Interviewer: A tryptophan on a strand stands out at this site on the target, a Helicobacter toxin-antitoxin protein. The binder is a nanobody, numbered sequentially rather than by an antibody scheme.

The target is: MNTPFDKWNEQKKRVNKFAPTKVKVGNIYWVSIGYNIGHEVYGKSISFTRPVLVLKVLSNKLFLGVPLSSQTKHRDKAYHYAFFDNNNTEQVALLHQIRTFDTRRSQGKIANVQNETLEIIKDKIKSEIL

The starting binder is: QVQLVESGGGSVQPGESLRLSCQASGRDSRLYNMAWYRQAPGKQRELVARIYNDGSANYGDSAWGRFTISRDNTRNTVYLQMTSLNVEDTAVYYCNGMAVSRGEDPLLIDYWGRGTQVTVSS

The two are predicted to dock like this:
């Protein structure tokens, strides 16, 4: 097994055996996004994780999240939004890469955002993506 | 960069209890979740319990009701309290943890300990 797709398949089997967790709107978690196709966002390292901001809890087991990037050079695009989290770390929200995730994918809380920042992100998704 | 060292294993009789410990050390020891896994001879490694940095925990089928996972963030240590042990609990128990690597592009990295043997025999 030498490709990232094969390595992710092994990690996916492990993640699928986790129990559901609780996530909260406005929190940022390490999320096992996996390795995906083409321009779709993917997770890095052996864990295939990326920070994800929770926009809405859809059920006890699902949430809507926006993946984040630390690569701030792309902040000028309409479907990106740069912000600072509560640890004063700059992140870029990849608004066009929103998706639902099972809470099993959440590997721990990183940070949160102020309610004002969360509402701005939601508004930008409505205006630029939807 | 993170080392996980298990302790507390040993030999016990059925019905007895053991407490396993796993201590994380290293320059960057911010752990986002920690877990215990076990592997009996000839079997696949299986999850026993996992605890997240908010204190929430979940358990594999084999551990539910008998084992308790807990963590002490001040000592960077996770514990597995095992009660009502039986022969089927005989295995090498491994500590697992996910921590951020140090650097400008932080990555969540999966770390494993060497394991500690638990043997339950009459």
């Amino acid at each position: 097994m030498n490709t990232p797709f094969d390595k992710w398949n092994e990690q996916k089997k492990r993640v699928n055996k986790f129990a559901p967790t609780k996530v909260k709107v406005g929190n940022i978690y390490w999320v096992s996004i996996g390795y995906n196709i083409g321009h779709e966002v993917y997770g890095k390292s052996i864990s295939f994780t990326r920070p994800v901001l929770v926009l809405k809890v859809l059920s006890n087991k699902l949430f809507l999240g926006v993946p984040l990037s630390s690569q701030t050079k792309h902040r000028d695009k309409a479907y990106h939004y740069a912000f600072f989290d509560n640890n004063n770390t700059e992140q870029v929200a990849l608004l066009h890469q929103i998706r639902t995730f099972d809470t099993r994918r959440s590997q721990g809380k990183i940070a949160n955002v102020q309610n004002e920042t969360l509402e701005i992100i939601k508004d930008k998704i409505k205006s630029e993506i939807l | 960069q993170v080392q996980l060292v298990e302790s507390g294993g040993g030999s016990v009789q059925p019905g007895e209890s053991l407490r396993l410990s796993c201590q994380a050390s290293g320059r960057d020891s911010r752990l986002y979740n920690m877990a215990w896994y076990r592997q009996a001879p000839g079997k696949q490694r299986e999850l026993v319990a996992r605890i997240y940095n908010d204190g929430s925990a979940n358990y594999g089928d084999s551990a539910w009701g008998r084992f308790t996972i807990s963590r002490d963030n001040t000592r960077n240590t996770v514990y597995l309290q095992m009660t009502s042990l039986n022969v089927e609990d005989t295995a090498v128990y491994y500590c697992n943890g996910m921590a951020v690597s140090r650097g400008e592009d932080p990555l969540l990295i999966d770390y494993w300990g060497r394991g500690t043997q638990v043997t339950v025999s009459s």

Designer: Every structure and binding outcome here is computed rather than measured.

Interviewer: Assume Asn33Ser/Asn53Tyr is introduced. Is binding predicted to drop?

Designer: Yes, sharply. Asn33 in CDR1 and Asn53 in CDR2 hydrogen-bond to the backbone of target Gln107 and Lys109, respectively. The mutant cannot be placed reliably. Losing those bonds may be why, but neither edit can be blamed alone.

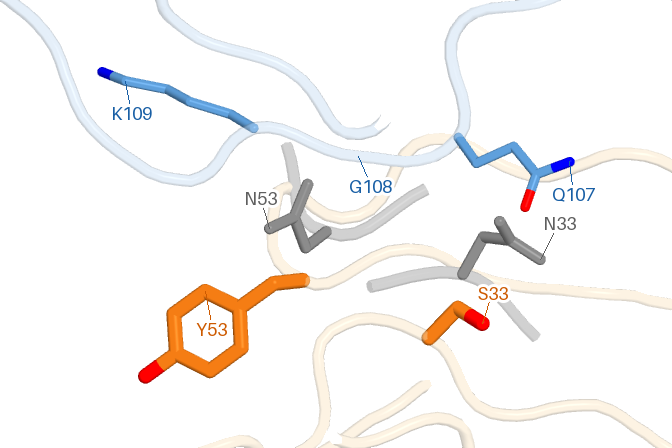
Asn33Ser/Asn53Tyr beside target Gln107, Gly108 and Lys109, with old side chains gray, new ones orange and target residues blue. These views use one predicted model apiece and draw its polar contacts as dashes; the text counts only contacts that most of the models share.

Interviewer: Give a verdict on Tyr52Phe: tighter, looser or the same?

Designer: Predicted tighter, so it becomes the running best. Either CDR2 ring rests against target Thr21 and Gln107. Binder Arg50 and Asn96 gain hydrogen bonds to target Gln107 and Arg14, respectively, so removing the hydroxyl may let the interface settle.

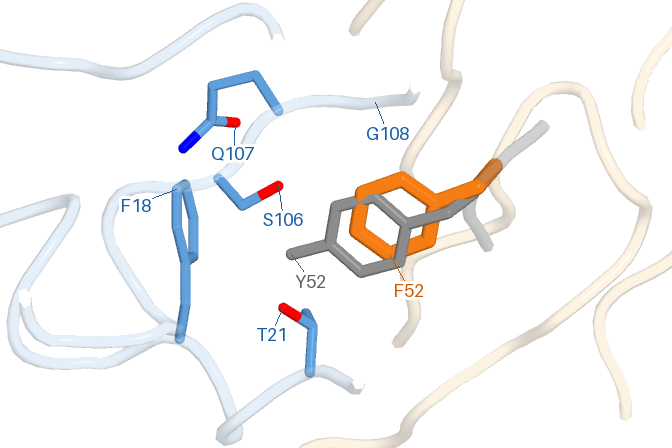
Tyr52Phe near target Phe18, Thr21 and Gln107.

Interviewer: How does Asn58Glu rank against the running best?

Designer: Far below it in predicted binding. Asn58 in CDR2 lies against target Ala19, and glutamate leaves no dependable binding arrangement. A longer, charged side chain may fit that loop poorly.

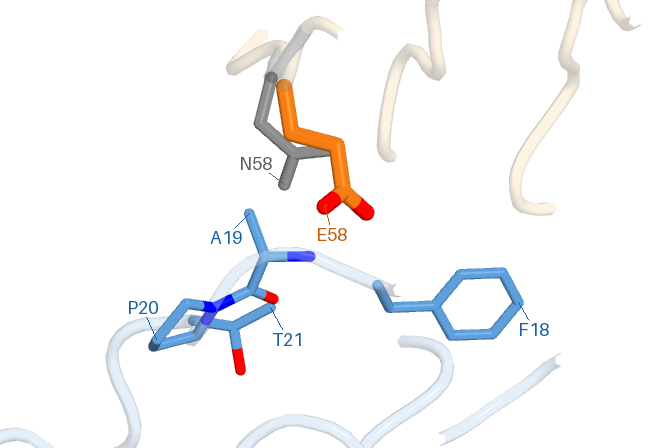
Asn58Glu laid onto the earlier design's pose, beside target Phe18 through Thr21.

Interviewer: Which way does binding move with Asn58Val?

Designer: Steeply downward, in the prediction. Valine is compact and uncharged, yet replacing the asparagine beside target Ala19 again leaves the complex uncertain. Charge alone cannot explain both losses.

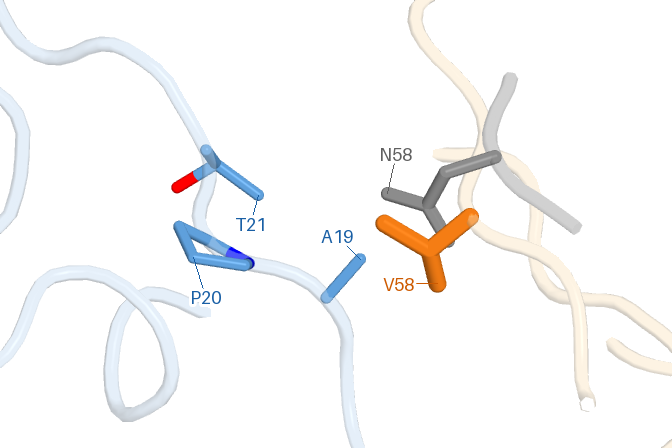
Asn58Val near target Ala19, Pro20 and Thr21.

Interviewer: Is the Tyr32Leu/Ala99Val mutant worse than the running best?

Designer: No, it is predicted to bind better, and both edits carry forward. In CDR1, leucine keeps tyrosine's contacts with target Trp30 and Gly108 and trades Lys109 for Gln107. Binder Leu47 also gains target Phe18, and binder Phe52 gains Gly108. Position 99 in CDR3 has no lasting contact either way, but could shape its loop, so the credit stays joint.

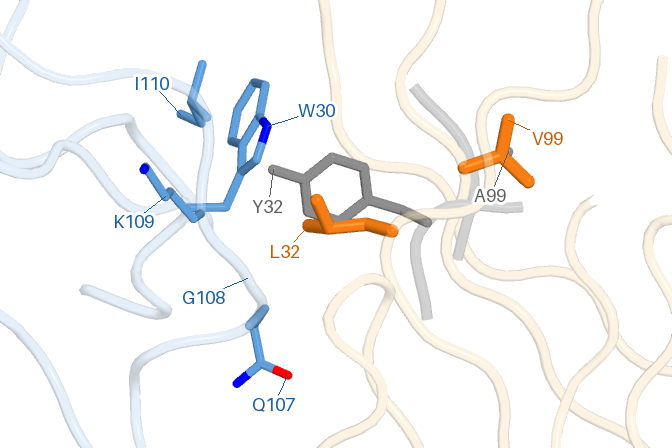
Tyr32Leu/Ala99Val with target Trp30 and Gln107 through Ile110.

Interviewer: If the binder carried Phe52Asn/Asp110Gln, would binding strengthen?

Designer: No, it is expected to weaken greatly, and no trustworthy complex emerges. The edits remove the ring against target Thr21, Gln107 and Gly108, and the CDR3 charge that pairs with target Arg14. Either loss could matter.

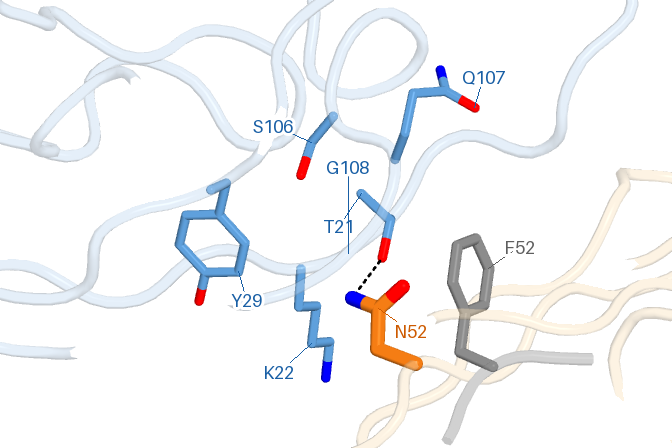
Phe52Asn near target Thr21, Gln107 and Gly108.

Interviewer: Suppose Leu108Gln goes in. Does predicted binding fall?

Designer: Yes, a long way. Leu108 in CDR3 nestles against target Trp30, Thr49 and Gln107, while its backbone hydrogen-bonds to target Ser45 and Ser47. With glutamine, the binder finds no convincing position, probably because a polar amide replaces a hydrophobic anchor poorly.

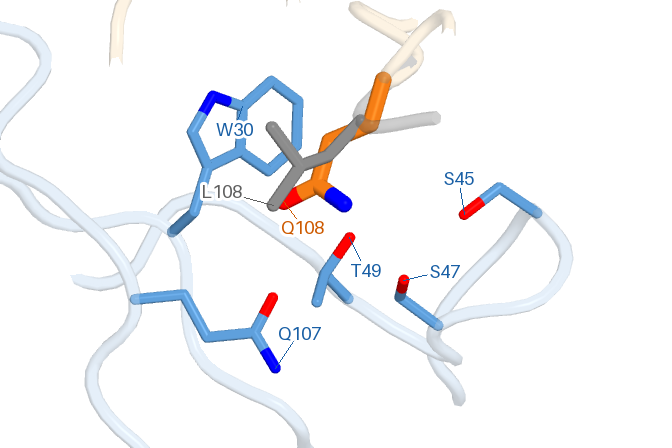
Leu108Gln among target Trp30, Ser45, Ser47, Thr49 and Gln107.

Interviewer: What is the verdict on Asn58Ile?

Designer: Predicted much looser, with no reliable placement. A larger hydrophobic group also fails to replace asparagine at target Ala19. Asparagine's shape or backbone preferences may matter, though that modest contact doesn't explain such sensitivity.

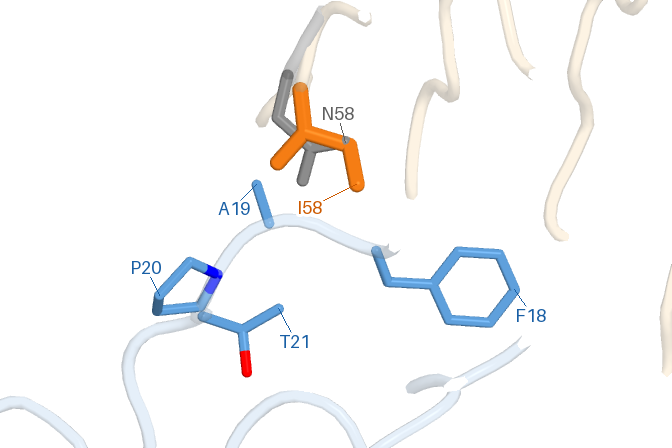
Asn58Ile laid onto the earlier design's pose, beside target Phe18 through Thr21.

Interviewer: Where does Leu107Arg rank?

Designer: About level in predicted binding, so the running best stands. Both CDR3 side chains lie against target Lys44 and Ser45. Arginine's hydrocarbon stem may stand in for leucine.

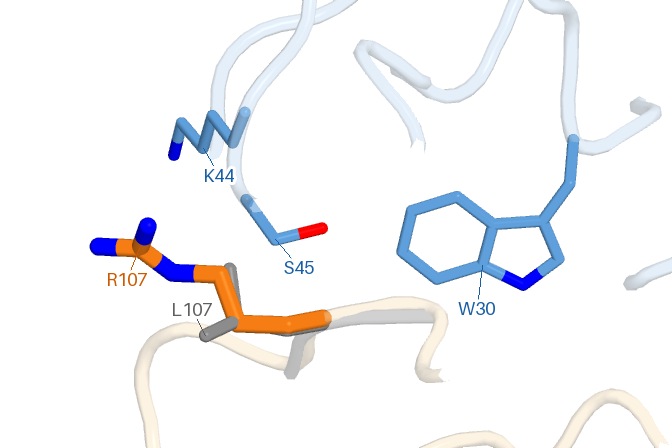
Leu107Arg near target Trp30, Lys44 and Ser45.

Interviewer: Which direction does Arg30Ser take binding?

Designer: The prediction stays about flat, and the edit is left behind. Neither residue at this CDR1 position steadily touches the target. Binder Leu47 loses its contact with target Phe18, apparently at little cost.

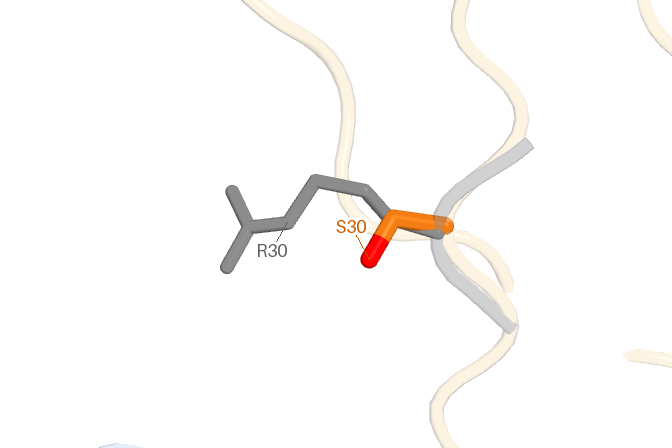
Arg30Ser, with no target residue close enough to draw.

Interviewer: Is Asp105Glu worse at binding?

Designer: No, it is predicted to be roughly equivalent, and aspartate stays. Asp105 in CDR3 forms a salt bridge with target Lys44 and a hydrogen bond with target Ser70. The longer glutamate keeps the bridge and leans on Lys44, perhaps offsetting the lost hydrogen bond.

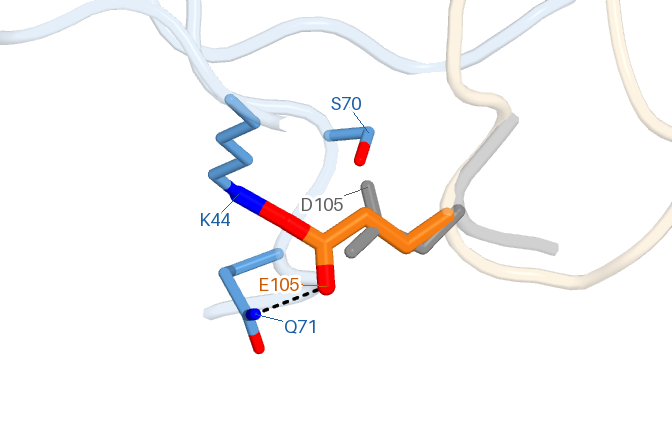
Asp105Glu near target Lys44, Ser70 and Gln71.

Interviewer: Would Val100Gly make binding stronger?

Designer: No, modelled binding weakens greatly. Val100 in CDR3 presses on target Trp30, which glycine only grazes. Binder Asp105 loses target Ser70, and binder Leu107 loses Lys44, while binder Arg102 reaches target Asp85, Thr89 and Ile110. This suggests a rearranged loop whose new contacts don't compensate.

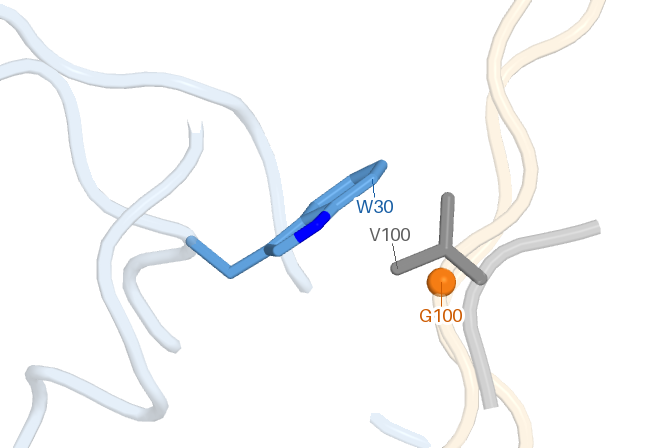
Val100Gly beside target Trp30.

Interviewer: Assume Phe52Tyr is introduced. Is a drop predicted?

Designer: Yes, a large one. Phenylalanine meets target Thr21, Gln107 and Gly108, and restoring the hydroxyl leaves the binder's position uncertain. The hydroxyl may be awkward to accommodate, but the starting design docks with it, so the severity is unexplained.

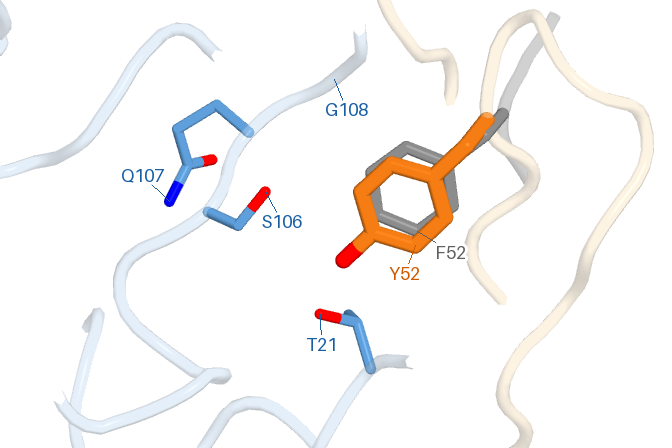
Phe52Tyr near target Thr21, Gln107 and Gly108.

Interviewer: Tighter, looser or the same with Glu104Asp?

Designer: Predicted about the same, and it isn't kept. Both acidic side chains merely brush target Ser70 from CDR3, so shortening probably sacrifices little.

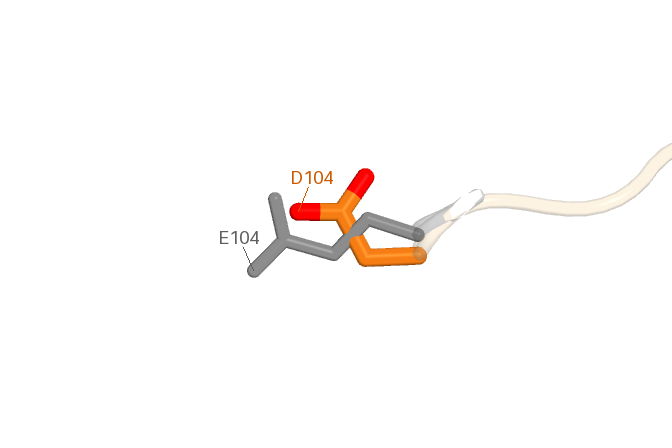
Glu104Asp, with no target residue near enough to show.

Interviewer: How does Asp105Asn compare with the running best?

Designer: Roughly level in predicted binding, so aspartate remains. The neutral amide keeps the hydrogen bond to target Ser70 but gives up the salt bridge to Lys44, suggesting that this charge is dispensable.

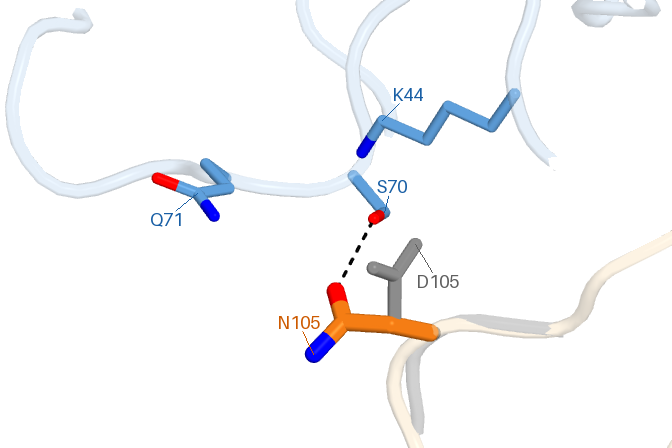
Asp105Asn near target Lys44, Ser70 and Gln71.

Interviewer: Where does binding move with Leu32Met?

Designer: Upward in the prediction, making this mutant the running best. Methionine keeps leucine's contacts with target Trp30 and Gly108 and drops Gln107, while binder Asp110 gains packing against target Ile46. The flexible, sulfur-containing chain may fit the tryptophan ring better.

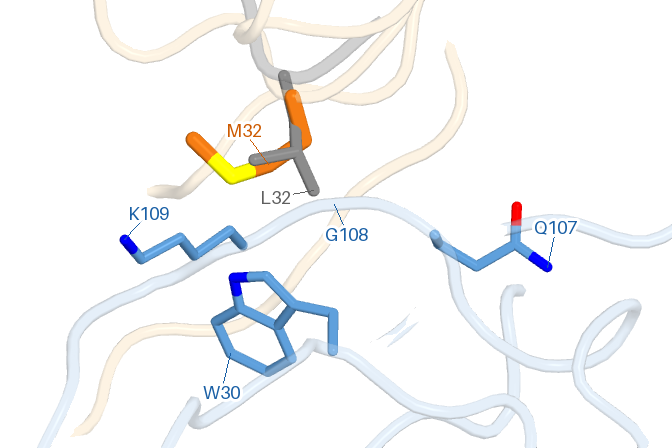
Leu32Met near target Trp30 and Gln107 through Lys109.

Interviewer: If the binder carried Phe52Tyr/Val100Ala, would it bind more strongly?

Designer: No, it is predicted to weaken. Tyrosine still meets target Thr21 and Gln107, and alanine still meets Trp30. However, binder Tyr37 and Arg50 lose their respective hydrogen bonds to target Arg14 and Gln107, and Arg50 sits near the like-charged Arg14. New packing of binder Met98 on target Phe18 and binder Pro106 on Trp30 apparently falls short. The two edits' shares cannot be separated here.

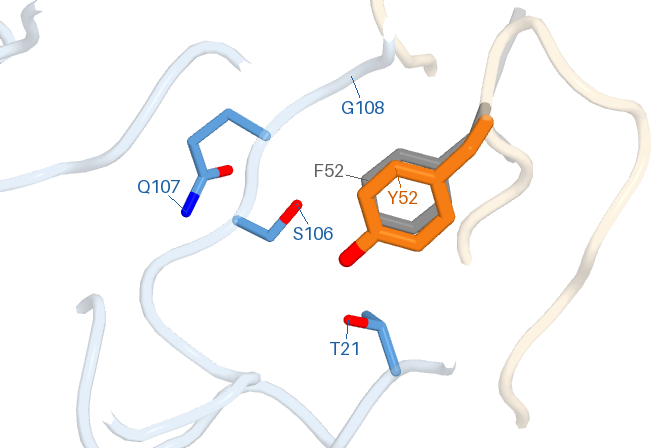
Phe52Tyr beside target Thr21 and Ser106 through Gly108.

Interviewer: Which design is best overall?

Designer: The one carrying Tyr32Met/Tyr52Phe/Ala99Val. It is predicted to bind far better than the start, with a confidently modelled interface.

Its sequence is: QVQLVESGGGSVQPGESLRLSCQASGRDSRLMNMAWYRQAPGKQRELVARIFNDGSANYGDSAWGRFTISRDNTRNTVYLQMTSLNVEDTAVYYCNGMVVSRGEDPLLIDYWGRGTQVTVSS

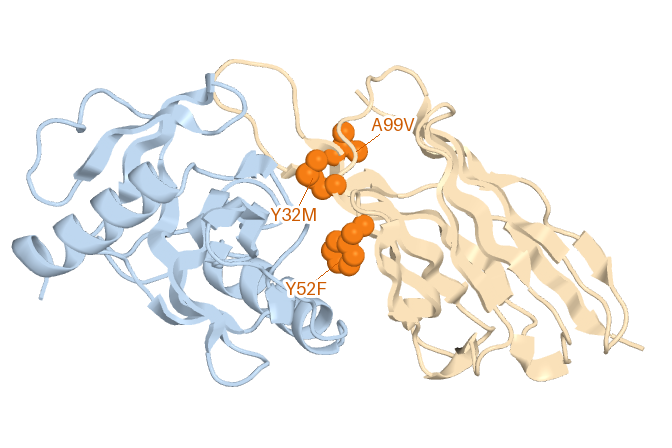
The whole final complex, with the target pale blue, the binder pale orange and side chains that differ from the start as orange spheres.

Interviewer: What does this target want from a binder?

Designer: The predictions favor hydrophobic side chains around target Trp30, supplied by binder Met32, Val100 and Leu108. They prefer phenylalanine to tyrosine at binder position 52, against target Thr21 and Gln107, and asparagine at 58, beside target Ala19. They also support keeping binder Asn33 and Asn53 for their bonds to the target backbone, and Asp110 for its salt bridge to target Arg14, though that evidence comes from paired edits.

Binder positions 30, 104, 105 and 107 tolerate the substitutions tried. The predictions argue against glutamine at 108, glycine at 100, a ring hydroxyl at 52, and glutamate, valine or isoleucine at 58.